# Minibinder mutations against a hexapeptide repeat protein

The target is a transferase family hexapeptide repeat protein from Bogoriellaceae.

Target sequence: MRRKKNYIEFDDDNGVTRRYYRHPNGGGLVEASATVDPEAYVSPNAYIDPGARVHARAVIGAGAWIDRDAQIGPGARIGDRAHVGASAIVSPRAVIGKRATIGAQARIGERVEVIADDVVPEGFTIEVQDGDNPARSVRQRVGADASRAA

Starting minibinder: EEEEDYDVEELEEQIREHFKGRNYKEVKKNLKYLVKALKQEPDKDSIDTKRKIKDAQFAVAEMDNVIEKLESGEEKEEAEEEFEEVEKEFELLQ

In silico complex, binder last:
Amino acid sequence: MRRKKNYIEFDDDNGVTRRYYRHPNGGGLVEASATVDPEAYVSPNAYIDPGARVHARAVIGAGAWIDRDAQIGPGARIGDRAHVGASAIVSPRAVIGKRATIGAQARIGERVEVIADDVVPEGFTIEVQDGDNPARSVRQRVGADASRAA
Amino acid sequence: EEEEDYDVEELEEQIREHFKGRNYKEVKKNLKYLVKALKQEPDKDSIDTKRKIKDAQFAVAEMDNVIEKLESGEEKEEAEEEFEEVEKEFELLQ
Repeated sequence: MRRKKNYIEFDDDNGVTRRYYRHPNGGGLVEASATVDPEAYVSPNAYIDPGARVHARAVIGAGAWIDRDAQIGPGARIGDRAHVGASAIVSPRAVIGKRATIGAQARIGERVEVIADDVVPEGFTIEVQDGDNPARSVRQRVGADASRAA
Repeated sequence: EEEEDYDVEELEEQIREHFKGRNYKEVKKNLKYLVKALKQEPDKDSIDTKRKIKDAQFAVAEMDNVIEKLESGEEKEEAEEEFEEVEKEFELLQ
């Protein structure tokens, strides 16, 4: 019995069968349970994992990996080969540099720019802070405990 | 006694040769070995290695579709195009 398949299927590490479909705008691979806005661009070598949400006008770069349940806000830009960890939140218009790693459950604030190759630890919150910051590549963040700065 | 050291780079070279030879089942077989080898690497938890594992797993699944179409005999041209695309993607990720 012949069948035409328009998806790629494999069992994940938990034995759950996953199906990925090509996104019309860009051709990237989107798992069936993920929600990707039609106006979002997903590059052909990018992966959008289960439960992830990618909002309008977001741009997902080549080789980028949007992990399960991650959220990519409207107009955010995810650089080539970046990894946005499970359940991480990238707020609107944030820019994630090439090859950057956003740890699981991290939160990247609106219009925050994470530089190339940077690593934002799991659970950290990074927001734009008032006043001038040094031009160094050191991450600007509030941390998982936003009430403390010491 | 069972000391099998799969060299990732050797597997990748073998896969390349099987692509050139159009050895569809051997490509799939060696891609499965590559997944296993990558999962045994000391840095298997690094994002780079996790990405390679994901790439290889998808390639195995794509080869399943290719082989199924070739064995059915009905979509041979489509299967060949898909095979060439899998090869292209594999080369780009090296």

All structures and binding effects here are computed predictions, not experimental measurements.

## Asparagine in place of Ile47

Problem. The baseline, the best design so far, is initially the starting binder. How does asparagine at position 47, in its third helix, compare?

Solution. Predicted affinity decreases. Ile47 rests against the target's Trp65 and His83, whereas asparagine touches and hydrogen-bonds to His83 but leaves Trp65. The new bond may not repay the lost nonpolar contact. The baseline stays.

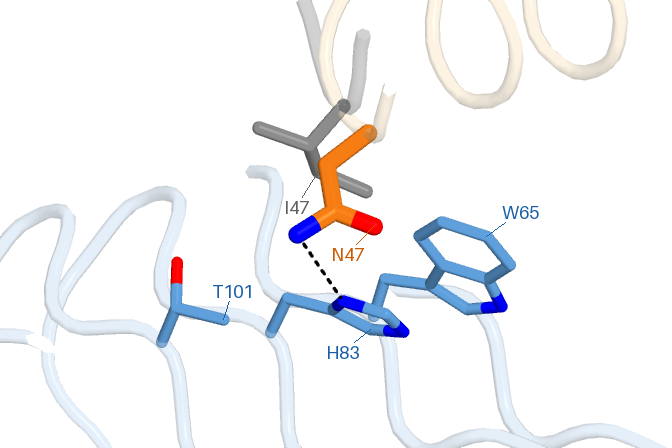
Asparagine in place of Ile47 near target Trp65 and His83, with the old side chain gray, the new one orange and target residues blue. In every panel, a dashed line is a polar contact in that particular model; a bond that most other predictions lack is treated as absent in the text.

## Histidine in place of Ile47

Problem. What does histidine do at the same position?

Solution. The variant is predicted to bind more weakly. Histidine hydrogen-bonds to the target's His83 and Arg81 backbone, but also leaves Trp65. Both polar replacements add bonds without benefit, suggesting that this spot prefers a nonpolar side chain. Isoleucine stays.

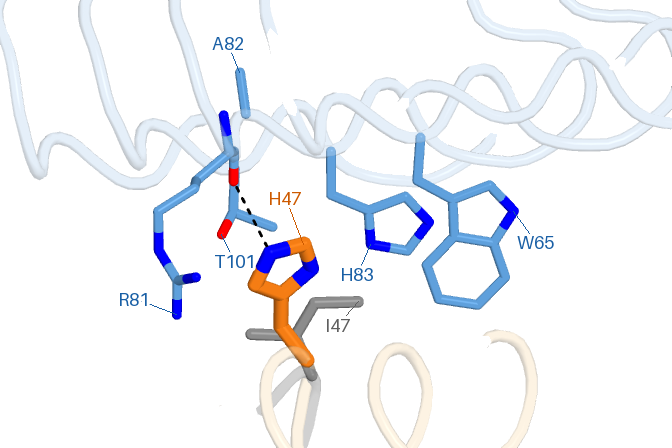
Histidine in place of Ile47, with target Trp65, Arg81 and His83.

## Arginine in place of Gln57

Problem. How does arginine at position 57, further along helix 3, affect binding?

Solution. Predicted binding is stronger. Glutamine only grazes the target's Phe10 and Asp13. Arginine lies against Phe10 and Asp12, hydrogen-bonds to the Asp11 backbone and forms a salt bridge with Asp13. Its length and positive charge plausibly suit this acidic stretch. Although the binder's Ile47 loses target Trp65 and its Glu89 loses target Arg22, this becomes the baseline.

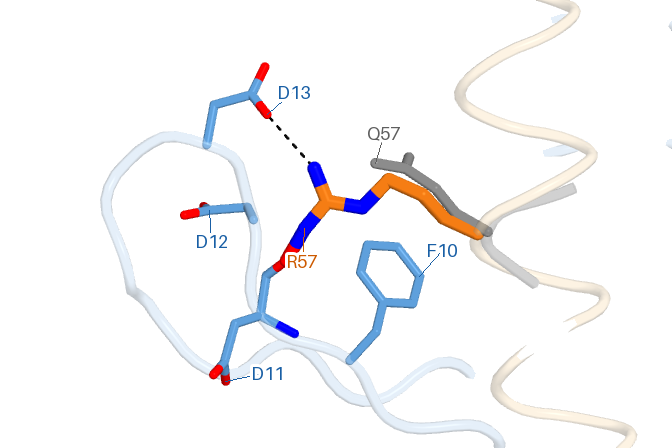
Arginine in place of Gln57, with target Phe10, Asp11, Asp12 and Asp13.

## Asparagine in place of Asp55, lysine in place of Arg57, aspartate in place of Glu75

Problem. What follows from these conservative mutations, two in helix 3 and one in a loop?

Solution. Predicted affinity decreases. Asn55 preserves the hydrogen bond to target Tyr47, and position 75 has no steady contact either way. Lys57 keeps target Phe10 but loses the aspartates. That loss may matter, but the mutations cannot be judged separately. None is kept.

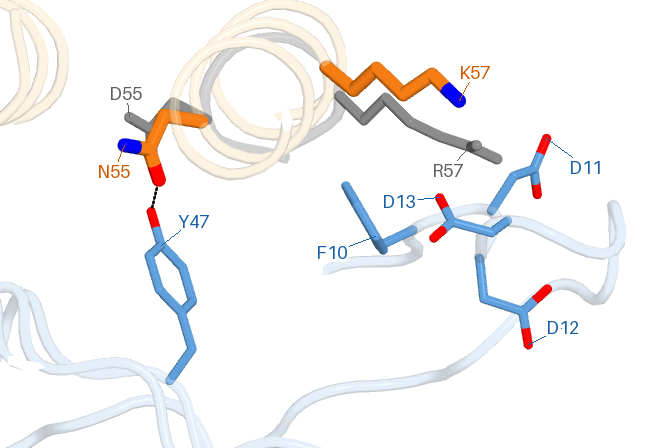
Lysine in place of Arg57 and asparagine in place of Asp55, with target Phe10, Asp13 and Tyr47.

## Glycine in place of Arg51, histidine in place of Arg57, lysine in place of Glu77

Problem. How do two mutations in helix 3 and one in helix 4 act together?

Solution. They are predicted to destabilize the complex greatly. Gly51 gives up arginine's packing on target Trp65 and Arg81 and its hydrogen bonds to the Gly63 and Arg81 backbones. His57 retains only target Phe10, while position 77 stays off the interface. The binder's Lys39 also loses its salt bridge to target Asp13. The cost may be shared, and the baseline stands.

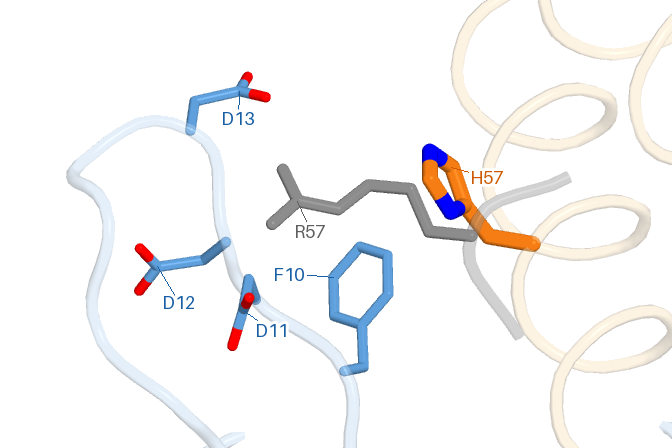
Histidine in place of Arg57, with target Phe10, Asp11, Asp12 and Asp13.

## Tyrosine in place of Gly73

Problem. What happens when this binder loop position carries an aromatic ring?

Solution. Predicted binding is weaker. Neither residue steadily touches the target, though the binder's Arg57 loses its bond to the target's Asp11 backbone. The loop may need glycine's flexibility, but local contacts offer no explanation. Glycine stays.

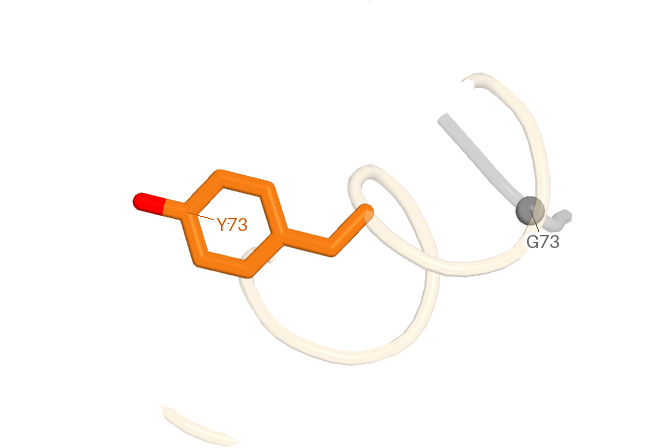
Tyrosine in place of Gly73, with the old binder overlaid on the new pose and no target residue close enough to draw.

## Valine in place of Phe58

Problem. What is the effect of a smaller hydrophobic residue here in helix 3?

Solution. Predicted affinity is essentially unchanged. Valine keeps the target's Ile8, Phe10, Leu29 and Tyr47 but loses Tyr20, which now hydrogen-bonds to the binder's Lys54. The ring appears dispensable, though the baseline retains it for now.

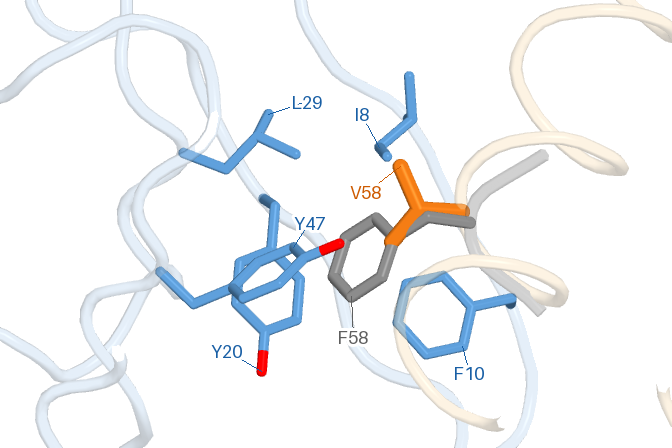
Valine in place of Phe58, with target Ile8, Phe10, Tyr20, Leu29 and Tyr47.

## Valine in place of Ala61

Problem. How does valine fare one helical turn later?

Solution. The variant is predicted to bind far more weakly. Alanine just brushes the target's Ile8 and Glu9, while valine packs against Ile8. Its branched side chain may crowd a close approach, and it also favors helices less than alanine does. It is discarded.

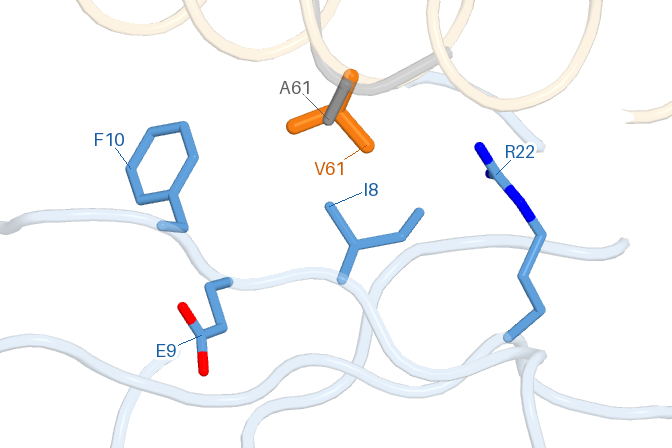
Valine in place of Ala61 near target Ile8 and Glu9, with the old binder overlaid on the new pose.

## Glutamate in place of Arg57, tyrosine in place of Phe58, serine in place of Glu68

Problem. What do these three helix 3 mutations do together?

Solution. Predicted affinity decreases sharply, and the binder cannot be placed reliably. Glu57 could repel the target's aspartates, Tyr58 could bring a hydroxyl into a hydrophobic patch, and Ser68 lacks the charge that paired with target Lys5. These explanations remain conjecture, and nothing carries forward.

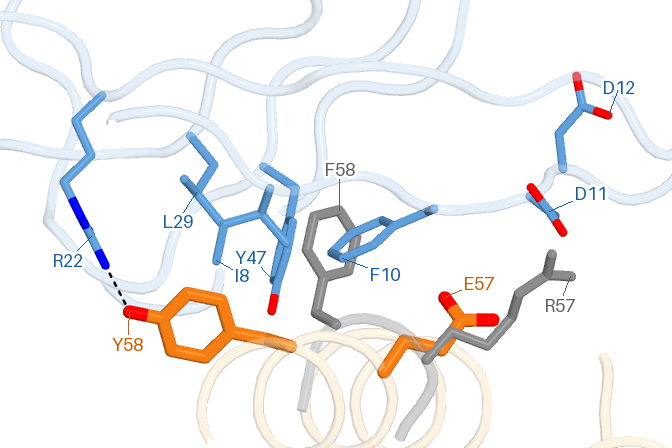
Tyrosine in place of Phe58 and glutamate in place of Arg57, with target Ile8, Phe10, Asp12 and Tyr47.

## Tryptophan in place of Lys54

Problem. How does a large aromatic residue at this helix 3 position affect the complex?

Solution. It is predicted to destabilize it severely, leaving no trustworthy binding pose. Lysine packs against the target's Tyr47 and Trp65 and forms a salt bridge with Asp49. Tryptophan cannot supply that charge and may be too bulky. Lysine stays.

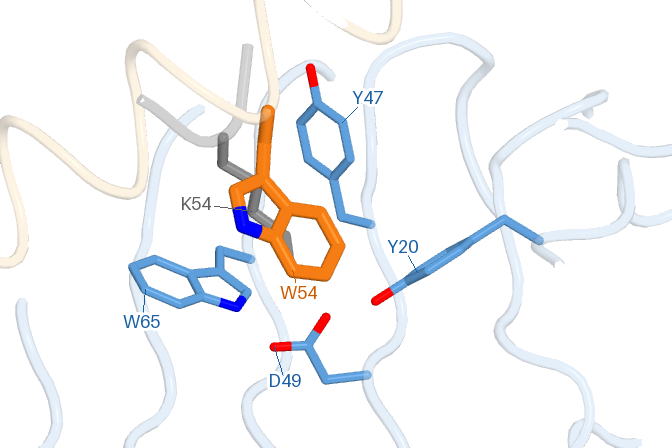
Tryptophan in place of Lys54, with target Tyr20, Tyr47, Asp49 and Trp65.

## Lysine in place of Arg51, phenylalanine in place of Asp55, arginine in place of Gly73

Problem. How does this combination of helix 3 and loop mutations compare?

Solution. Predicted binding is weaker. Lys51 keeps target Trp65 and the bond to the Arg81 backbone but loses Gly63. Phe55 trades a hydrogen bond to target Tyr47 for a glancing touch, and Arg73 finds no steady partner. Blame cannot be assigned to one mutation, and all are dropped.

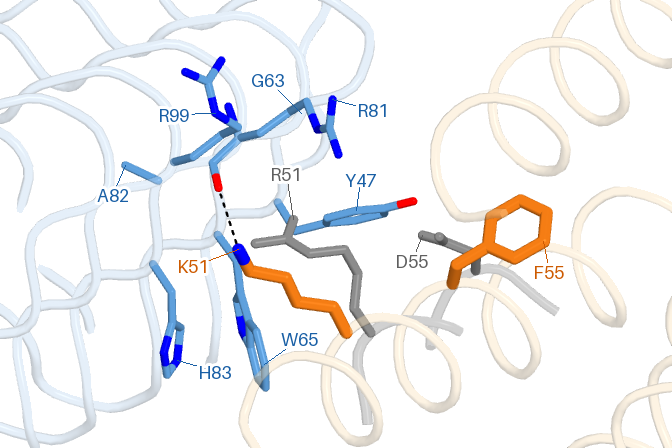
Lysine in place of Arg51 and phenylalanine in place of Asp55, with target Tyr47, Gly63, Trp65 and Arg81.

## Valine in place of Phe58, glycine in place of Ala61, methionine in place of Glu62

Problem. What results from changing these three neighbors in helix 3?

Solution. Predicted affinity increases. Val58 again loses only target Tyr20, which bonds to the binder's Lys54, and Gly61 still just skims target Ile8 and Glu9. Met62 keeps glutamate's packing on target Ile8 but gives up the salt bridge to target Arg22, which now pairs with the binder's Glu85 and Glu89.

Valine alone changes little, so the gain probably involves extra room at 61, a nonpolar residue at 62, or the combination. All three join the baseline.

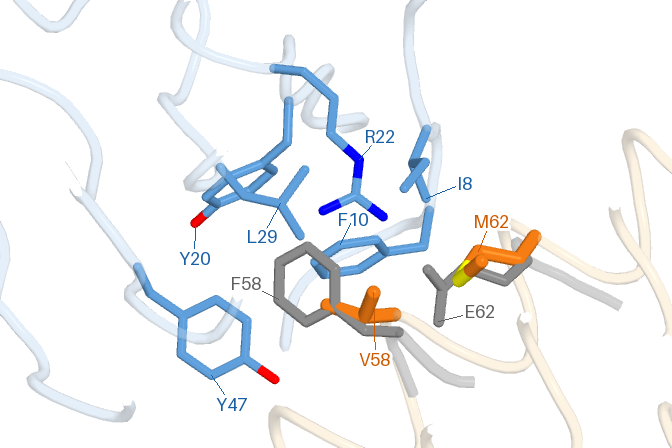
Valine in place of Phe58 and methionine in place of Glu62, with target Ile8, Phe10, Arg22 and Tyr47.

## Lysine in place of Arg22

Problem. What happens when the binder's own Arg22, in a loop, becomes lysine?

Solution. Predicted binding barely changes. The charge is preserved and neither residue steadily contacts the target. Elsewhere, the binder's Val58 loses target Ile8 and Leu29 while its Arg51 gains Trp65. The baseline is retained.

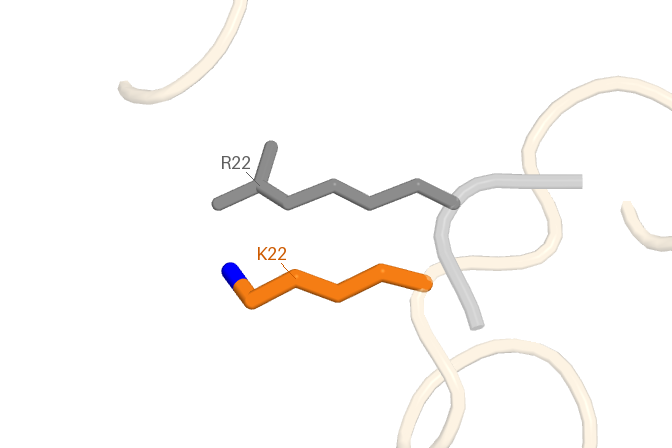
Lysine in place of binder Arg22, with no target residue close enough to draw.

## Lysine in place of Glu89

Problem. What does reversing this charge in helix 4 do?

Solution. The variant is predicted to bind more tightly. Glutamate's salt bridge to target Arg22 gives way to hydrogen bonds from lysine to target Asn45 and Tyr47. The exchange may pay because the binder's Glu85 still pairs with that arginine. Val58 and Arg51 in the binder shift contacts as in the previous variant, so those shifts are unlikely to explain the gain. This becomes the baseline.

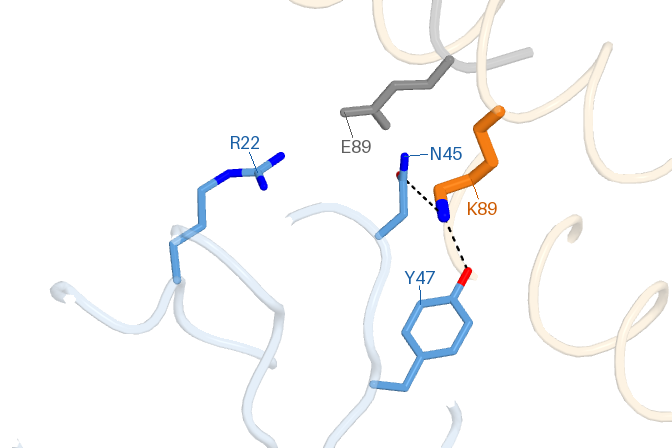
Lysine in place of Glu89, with target Arg22, Asn45 and Tyr47.

## Lysine in place of Arg57

Problem. How does this helix 3 mutation behave alone on the current baseline?

Solution. Predicted affinity holds about level. Lysine loses the bond to the target's Asp11 backbone but keeps Phe10 and, this time, the Asp13 salt bridge. A long, positive side chain reaching Asp13 seems sufficient. Arginine stays.

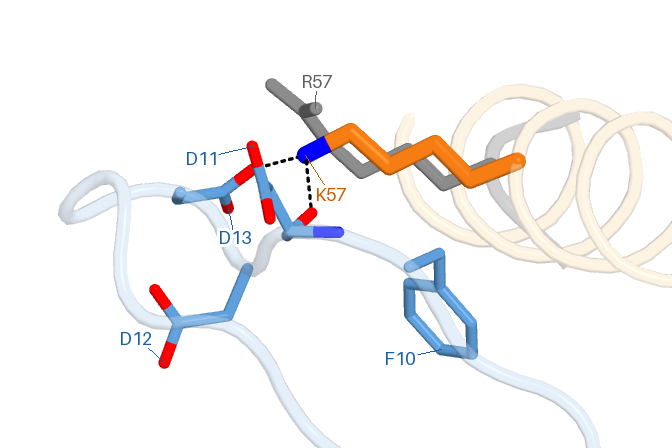
Lysine in place of Arg57, with target Phe10, Asp11 and Asp13.

## Phenylalanine in place of Arg51

Problem. What does an uncharged ring do at this helix 3 position?

Solution. Predicted binding is about the same. Phenylalanine forfeits the hydrogen bonds to the target's Gly63 and Arg81 backbones, but packs on Trp65, Arg81 and now His83. It also removes a positive charge beside Arg81, so gains and losses may cancel. The baseline is unchanged.

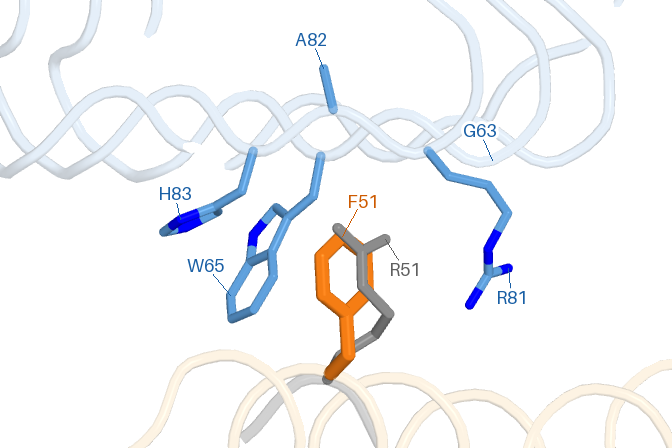
Phenylalanine in place of Arg51, with target Gly63, Trp65, Arg81 and His83.

## Glutamine in place of Glu68

Problem. What follows from neutralizing this residue late in helix 3?

Solution. Predicted affinity hardly moves. The salt bridge to target Lys5 fades to a faint contact, suggesting that this ion pair contributes little. Glutamate is kept.

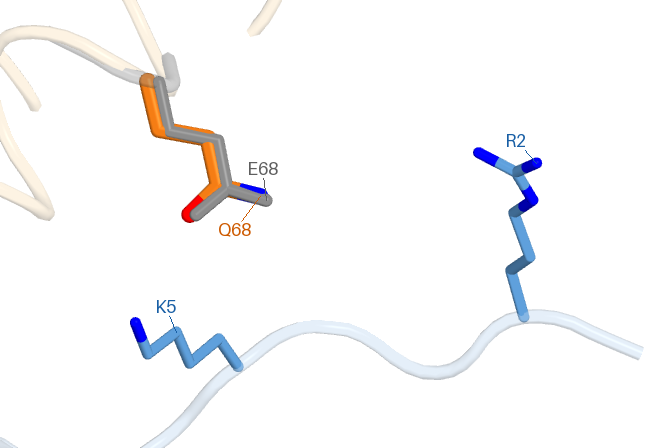
Glutamine in place of Glu68, with target Arg2 and Lys5.

## Histidine in place of Glu68

Problem. How does histidine compare at that position?

Solution. The variant is predicted to bind more weakly. Histidine has no steady contact with target Lys5 or any other target residue. Since glutamine is tolerated, lost charge alone is an unlikely cause, and the ring may simply fit less well. Glutamate remains.

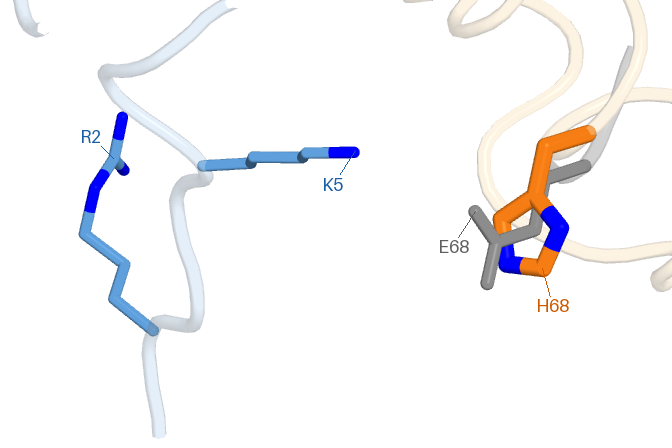
Histidine in place of Glu68, with target Arg2 and Lys5.

## The resulting design

The best design carries Arg57, Val58, Gly61, Met62 and Lys89. It is predicted to bind far more tightly than the starting binder, with a confidently modelled interface.

Final sequence: EEEEDYDVEELEEQIREHFKGRNYKEVKKNLKYLVKALKQEPDKDSIDTKRKIKDARVAVGMMDNVIEKLESGEEKEEAEEEFEEVEKKFELLQ

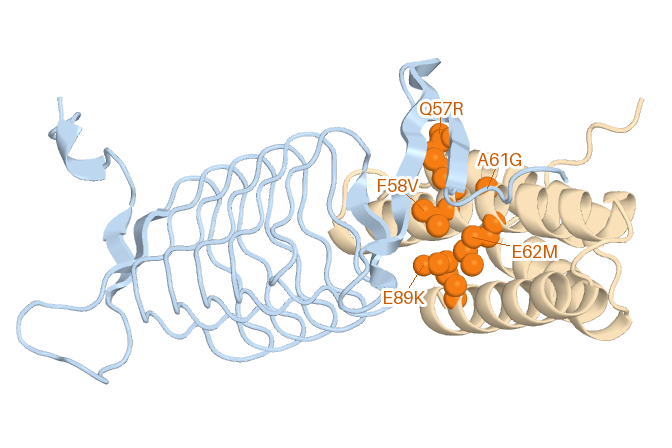
The whole final complex, with the target pale blue, the binder pale orange and side chains that differ from the start as orange spheres.

## What the predictions favor

Helix 3 of the binder carries most of the interface. The predictions favor lysine at 54, paired with target Asp49, and arginine or lysine at 57, reaching target Phe10 and Asp13. Position 55 hydrogen-bonds to target Tyr47, though it is never tested alone. In helix 4, lysine at 89 is favored beside target Asn45 and Tyr47.

Nonpolar side chains suit 47, near target Trp65 and His83, and 58, where valine or phenylalanine covers target Phe10 and Tyr47. Position 61 appears to need a small residue near target Ile8, with glycine there and methionine at 62 favored as part of a combination. Position 51 accepts arginine or phenylalanine, and 68 accepts glutamate or glutamine.

The predictions argue against asparagine or histidine at 47, histidine at 68, tyrosine at 73 and, most strongly among single mutations, tryptophan at 54 and valine at 61.